The target is a DUF2442 domain-containing protein from Bacteria, and the binder is a designed miniprotein of 93 residues.

Target sequence: MEFLPSVIRAEYRGGYRLHLTFNDNSQGTVDFARWFNGPIFEPLKDQGYFRRFFLEGGTVSWPNGADIAPETLYEHATSGQPA

Starting binder sequence: SERIYTLSLEDKGNYMSLMLEVDKDDPSKSVLRVEAPKELSIDKVYEILKKYADEIKEVVEEVLGGYVGKLRVILPDGREMSFDEFLEEVRNR

Here is the predicted structure of the unmutated complex.
Amino acid sequence: MEFLPSVIRAEYRGGYRLHLTFNDNSQGTVDFARWFNGPIFEPLKDQGYFRRFFLEGGTVSWPNGADIAPETLYEHATSGQPA
Amino acid sequence: SERIYTLSLEDKGNYMSLMLEVDKDDPSKSVLRVEAPKELSIDKVYEILKKYADEIKEVVEEVLGGYVGKLRVILPDGREMSFDEFLEEVRNR
Repeated sequence: MEFLPSVIRAEYRGGYRLHLTFNDNSQGTVDFARWFNGPIFEPLKDQGYFRRFFLEGGTVSWPNGADIAPETLYEHATSGQPA
Repeated sequence: SERIYTLSLEDKGNYMSLMLEVDKDDPSKSVLRVEAPKELSIDKVYEILKKYADEIKEVVEEVLGGYVGKLRVILPDGREMSFDEFLEEVRNR
């Protein structure tokens, strides 16, 4: 069976951190600054712009089209937690 | 198709959220859900909302524009009201 992670809730926690809840009810806080490389992610360095995130298609997105794959978010949100 | 904006609100270690659920096919069906932990009294909820009232207004108006007049606000106790009624209640309570 293949689990397809989907973000169902995202809450701002200051800086560039969001607390994410997934469709299996797992949760974790992820620091998005790690992905601020390249042109599409450069605007996210402005915290005001970063806070304009929204959920669409099961992941976190920004108005300029930036997003992170939900599987990547799941991996980082749940890392360091025993399965 | 749905787009969900989350406003995370905090006061003195208490957290709550507003979920602006935009219906992209019919924005007049969009909803603002006010969510708070059960442990948070309604008075504390309104205290937090009052702190952020201007920000809530700015975000909702930016996202919905002319559809703000159709927005239904759903409170944690299940009451529904217009966005104008919501802001008035938040600011006057």

The site on the target is made mostly of two strand segments, Arg9 to Arg17 and Arg52 to Glu56, with Gly48 and Arg51 from a helix beside them. It mixes charged residues (several arginines, Glu11, Glu56) with aromatic ones (Tyr12, Phe53, Phe54). In the starting design, strand 1 of the binder runs along this surface: binder Arg3 pairs with target Glu56, Ile4 shares a backbone hydrogen bond with Leu55, and Tyr5 rests on Phe54. Further along, Thr6 and Ser8 bond to the backbone of Ala10 and Tyr12. Binder Lys24, Glu35 and Glu62 add salt bridges to Glu56, Arg9 and Arg52.

No binding was measured; structures and effects alike are what a structure prediction model computes. Each mutant is compared with the best design so far, called the parent, and replaces it only if predicted to be better.

Problem: Glu2 sits at the start of binder strand 1 and only grazes target Leu55 and Glu56. What does the change E2L do?

Solution: The predicted effect is neutral, and the parent stays. Leu2 grazes the same two residues. With so little contact before or after, the side chain here probably has little influence.

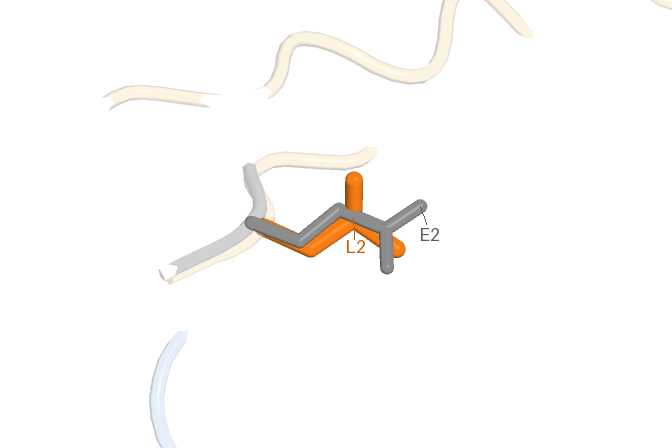
The E2L change, old side chain gray and new one orange; no target residue (blue in these close-ups) is near enough to be drawn. The close-ups each come from a single predicted structure, whose polar contacts are dashed; only those that persist from model to model count as bonds in the text.

Problem: Arg3, on strand 1, lies against target Phe54 and Glu56 and forms a salt bridge with Glu56. What follows from R3Q?

Solution: Predicted affinity decreases, so the parent is kept. The model no longer places the interface reliably, so no new contacts can be read. Glutamine is neutral and cannot form the salt bridge with Glu56, which may be part of the loss.

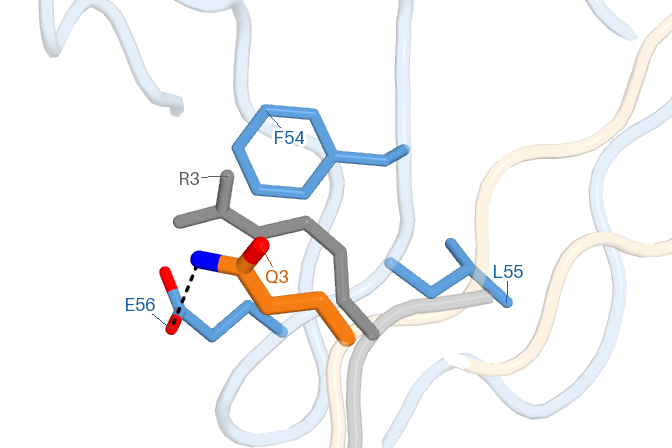
The R3Q change beside target Phe54, Leu55 and Glu56.

Problem: The same Arg3, with its salt bridge to Glu56 and its contact with Phe54, can also be replaced by an aromatic residue. How does R3Y fare?

Solution: The predicted effect is strongly negative, and the parent is unchanged. Again the predicted pose is too uncertain to interpret. Tyrosine might suit nearby Phe54, but it brings no positive charge for Glu56, a likely handicap.

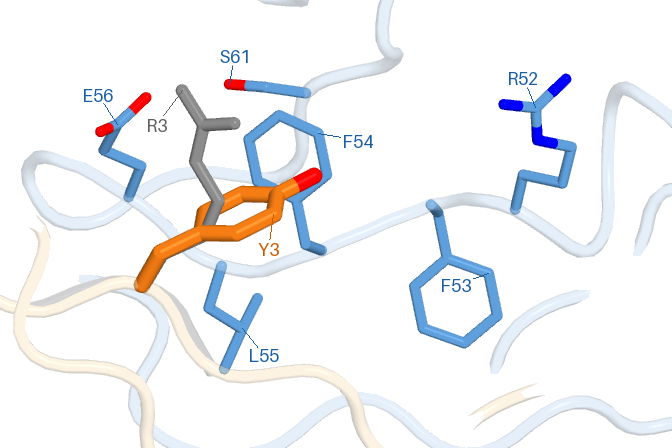
The R3Y mutant laid onto the earlier design's pose, with target Arg52, Phe53, Phe54, Leu55, Glu56 and Ser61.

Problem: Ser17, on binder strand 2, hydrogen-bonds to target Glu11. What does S17N change?

Solution: Predicted affinity increases, and this mutant becomes the parent. Asn17 keeps the hydrogen bond to Glu11, while binder Glu35 now lies close to that same acid, a contact between like charges. The longer, polar amide side chain may simply suit Glu11 better than serine does.

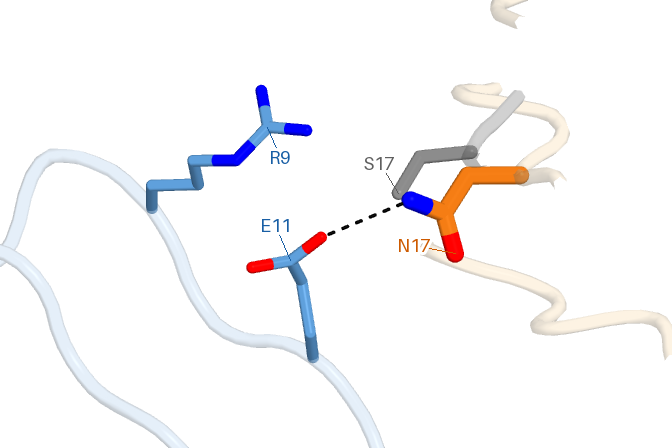
The S17N change beside target Arg9 and Glu11.

Problem: Ser8, on strand 1, uses its side chain to hydrogen-bond to the backbone of target Tyr12. What happens with S8N?

Solution: The predicted effect is strongly negative; the parent remains. Asn8 keeps the bond to the Tyr12 backbone and also touches Glu11, while the close approach of Glu35 to Glu11 disappears. Since the polar bond survives, the larger side chain may be what fits poorly.

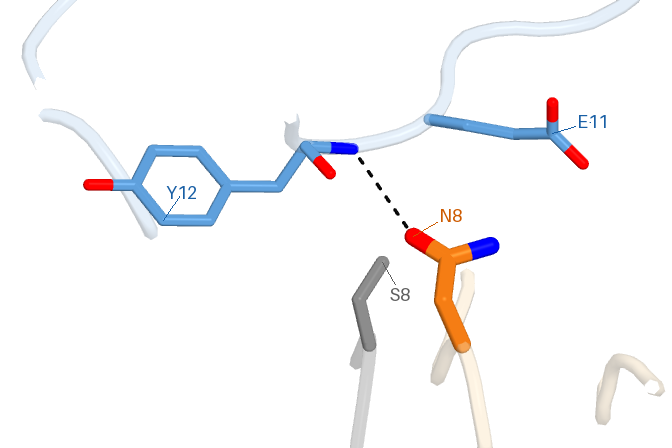
The S8N change beside target Glu11 and Tyr12.

Problem: Arg3 still pairs with target Glu56 and touches Phe54. Does R3K, which keeps the positive charge, serve as well?

Solution: It does not: predicted affinity decreases sharply, and the parent stands. The interface is again not placed with confidence. Positive charge alone is evidently not enough in the model; arginine's larger, flatter charged group may matter too.

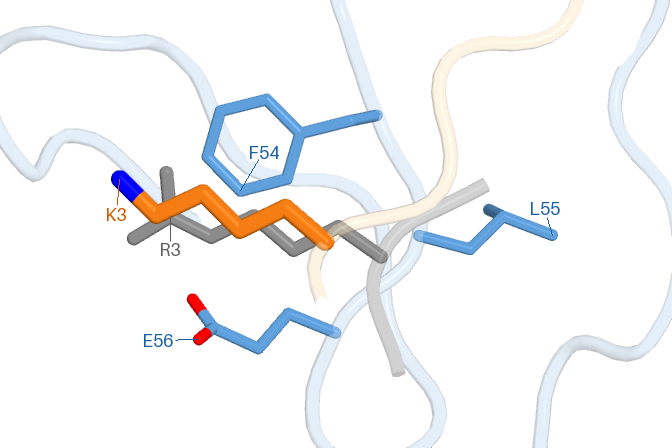
The R3K change beside target Phe54, Leu55 and Glu56.

Problem: Glu35, on strand 3, forms a salt bridge with target Arg9 but also sits near the like-charged Glu11. What does E35R do?

Solution: The predicted effect is strongly negative, and the parent is retained. No dependable pose emerges. Reversing the charge removes the attraction to Arg9, which may contribute, but without reliable contacts the cause stays open.

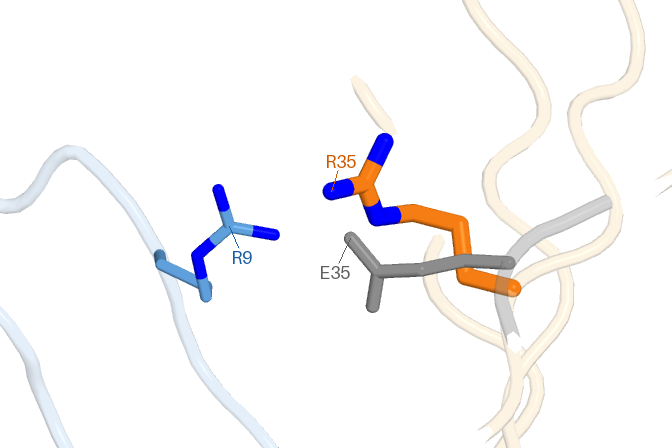
The E35R change beside target Arg9.

Problem: Gly66, on helix 2, has no lasting contact with the target. What is the effect of G66E?

Solution: Predicted affinity holds level, and the parent does not change. Glu66 makes no lasting contact either, so the position probably lies outside the working interface.

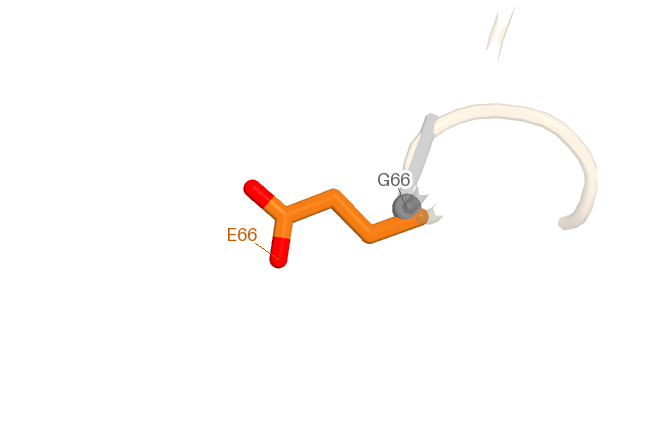
The G66E change; no target residue is near enough to be drawn.

Problem: Asn17 hydrogen-bonds to target Glu11, and Glu35 pairs with Arg9. What if both become tyrosine, as N17Y with E35Y?

Solution: The predicted effect is strongly negative, leaving the parent in place. Tyr17 merely brushes Arg9, Tyr35 finds no lasting contact, and Ser8 loses its bond to the Tyr12 backbone. Giving up polar and charged partners for aromatic rings is a plausible cause, but the two changes cannot be separated.

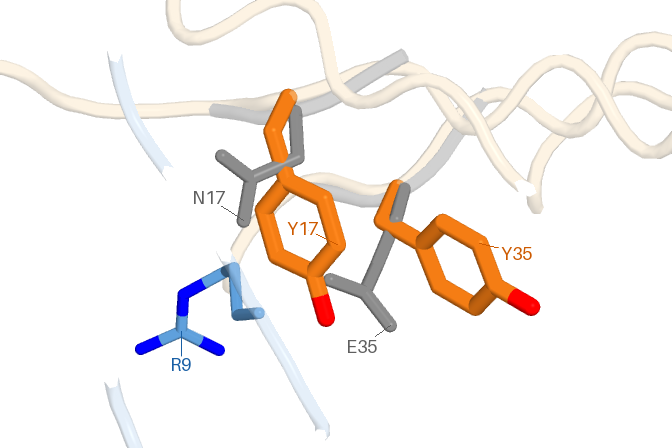
The N17Y and E35Y changes beside target Arg9, with the old binder laid onto the new pose.

Problem: Thr6, on strand 1, hydrogen-bonds to the backbone of target Ala10 and rests on Phe53. What does T6D bring?

Solution: Predicted affinity decreases, and the parent stays. Asp6 still touches Phe53, but its hydrogen bond moves to the Tyr12 backbone and it now lies against Glu11. Two negative charges in contact may account for part of the loss.

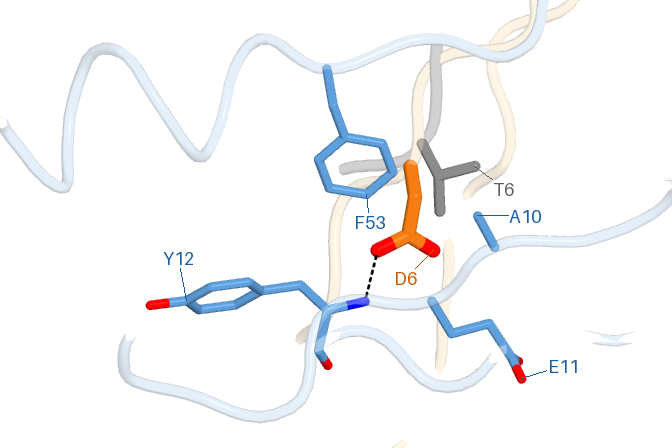
The T6D change beside target Ala10, Glu11, Tyr12 and Phe53.

Problem: Met19, on strand 2, lightly touches target Arg9. How does M19L compare?

Solution: The predicted effect is neutral, so the parent is kept. Leu19 touches Arg9 just as lightly, as might be expected when one hydrophobic side chain replaces another of similar size.

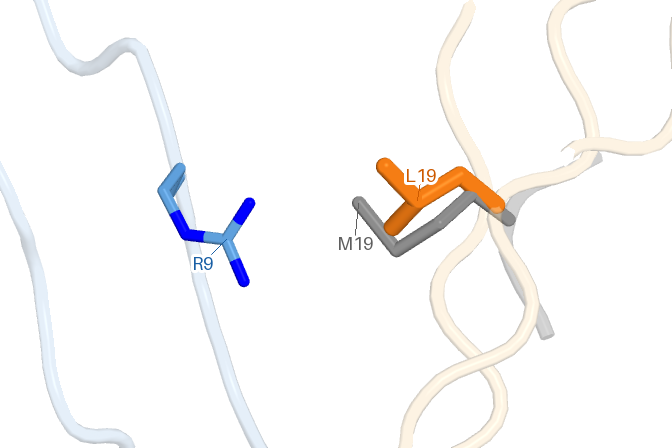
The M19L change beside target Arg9.

Problem: Ser8 bonds through its side chain to the backbone of target Tyr12. What happens when S8G removes that side chain?

Solution: Predicted affinity increases, and this mutant is the new parent. The backbone of Gly8 now hydrogen-bonds to both the backbone and the side chain of Arg51. Thr6 gains a backbone pairing with Phe53, Tyr15 touches Arg13, and Asn17 exchanges its hydrogen bond to Glu11 for packing against it. With no side chain in the way, the strands can probably come closer.

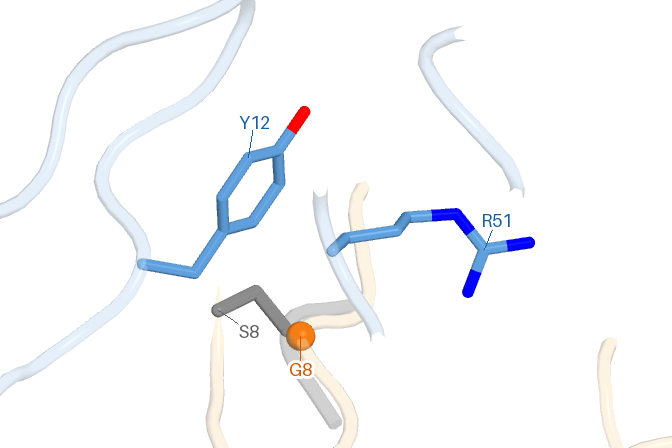
The S8G change beside target Tyr12 and Arg51, with the old binder laid onto the new pose.

Problem: Thr6 now pairs by backbone with target Phe53 and rests on it, while Leu40, in a loop, has no lasting contact. What do T6N and L40M do together?

Solution: The predicted effect is strongly negative; the parent remains. Asn6 keeps both contacts with Phe53, and Met40 makes none. Tyr15 gains Tyr12, while binder Tyr52 loses Arg51. These modest shifts do not explain so large a drop, nor show which change causes it.

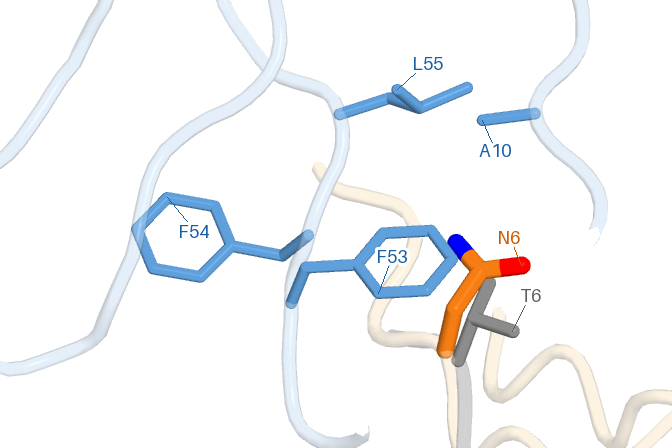
The T6N change in the mutant that also carries L40M, beside target Ala10, Phe53, Phe54 and Leu55.

Problem: Ile4 pairs by backbone with target Leu55, and Thr6 does the same with Phe53. What results from I4T with T6N?

Solution: Predicted affinity decreases sharply, and the parent is unchanged. Both backbone pairings survive, as does the packing on Phe53; only the contact of Tyr52 with Arg51 is lost. Threonine is less hydrophobic than isoleucine, which may hurt, but this pair cannot isolate that effect.

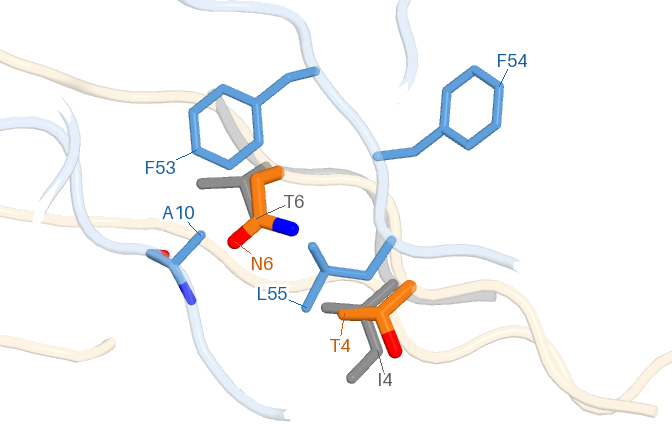
The I4T and T6N changes beside target Ala10, Phe53, Phe54 and Leu55.

Problem: Thr6 pairs with target Phe53 and packs on it. What does T6N do alone?

Solution: The predicted effect is strongly negative, and the parent stands. Asn6 keeps the same contacts and Tyr15 even gains Tyr12. The change is thus harmful by itself in this parent, though the contacts do not say why.

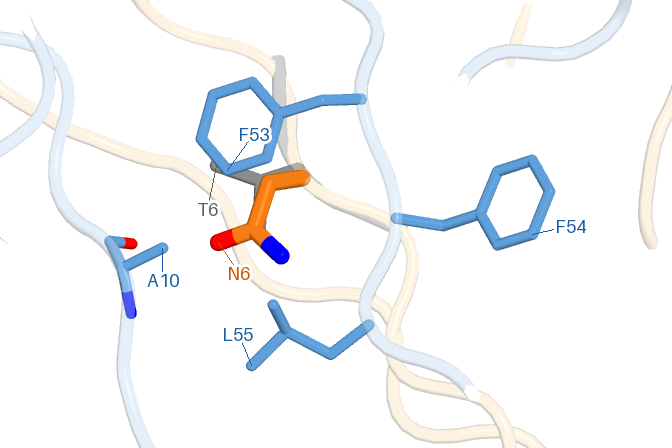
The T6N change alone, beside target Ala10, Phe53, Phe54 and Leu55.

Problem: Thr6 holds its place on target Phe53, while Glu21, on strand 2, has no lasting contact. What happens when T6N is joined by E21P?

Solution: Predicted affinity increases, and this mutant becomes the parent. Asn6 keeps its contacts with Phe53, and Pro21 touches nothing lastingly. Tyr15 gains Tyr12 and Tyr52 loses Arg51, the same shifts seen with T6N and L40M. The benefit therefore depends on the combination, and the contacts leave it unexplained.

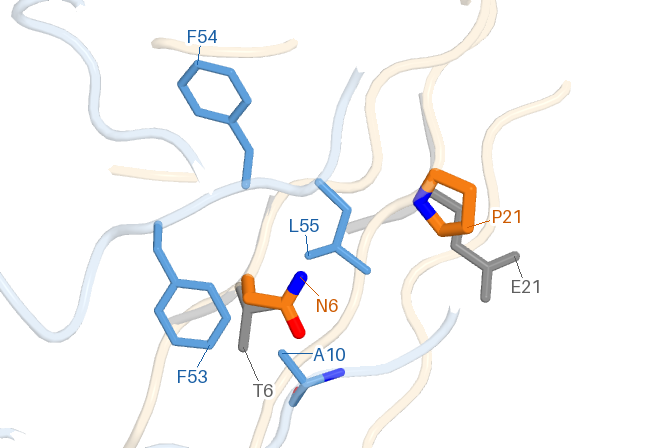
The T6N and E21P changes, beside target Ala10, Phe53, Phe54 and Leu55.

Problem: Glu35 forms a salt bridge with target Arg9. What does E35K do in this parent?

Solution: The predicted effect is neutral, so the parent stays. Lys35 has no lasting contact. Asn17 gains a hydrogen bond to the Ala10 backbone but leaves Tyr12, and Met19 leaves Arg9. The new bond may offset the losses, but the contacts do not settle why this reversal is tolerated when E35R was not.

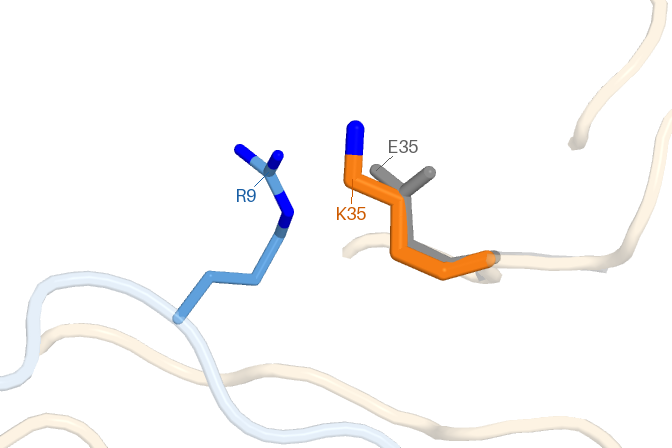
The E35K change beside target Arg9.

The best design overall is therefore the parent of that last mutant, carrying S17N, S8G, T6N and E21P. Its predicted affinity is far higher than that of the starting design, and its predicted interface is confident.

Final binder sequence: SERIYNLGLEDKGNYMNLMLPVDKDDPSKSVLRVEAPKELSIDKVYEILKKYADEIKEVVEEVLGGYVGKLRVILPDGREMSFDEFLEEVRNR

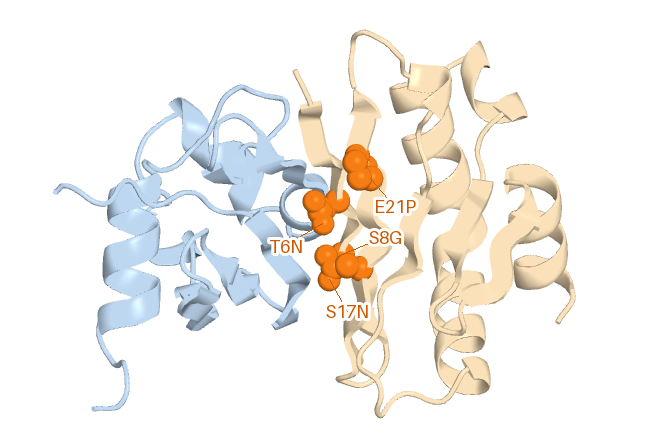
The whole final complex, target pale blue and binder pale orange, with the side chains that differ from the start as orange spheres.

What does this target want from a binder? The predictions favor a first strand that pairs by backbone with target Arg51, Phe53 and Leu55, through binder positions 8, 6 and 4. At position 3 they favor arginine, facing Glu56 and Phe54; glutamine, tyrosine and lysine all lose. Position 8 favors glycine over serine, and asparagine is predicted to be much worse, so bulk is best avoided there.

Position 6 needs caution. Aspartate, close to Glu11, is unfavorable, and asparagine helps only alongside E21P; without that partner, threonine is the safer choice. Position 17 favors a small polar residue near Glu11 and Tyr12, with asparagine ahead of serine; tyrosine fails there, but only when tested together with E35Y.

At position 35, glutamate opposite Arg9 is the cautious choice: arginine is strongly unfavorable in an earlier parent, while lysine is neutral in the final one. Position 19 accepts methionine or leucine against Arg9. Positions 2 and 66 appear tolerant, each on the evidence of a single change. In the final model Tyr5 also rests on Phe54, Tyr15 on Tyr12 to Gly14, and Glu55 pairs with Arg51 and Arg52; these were never varied, so keeping them is prudent rather than proven.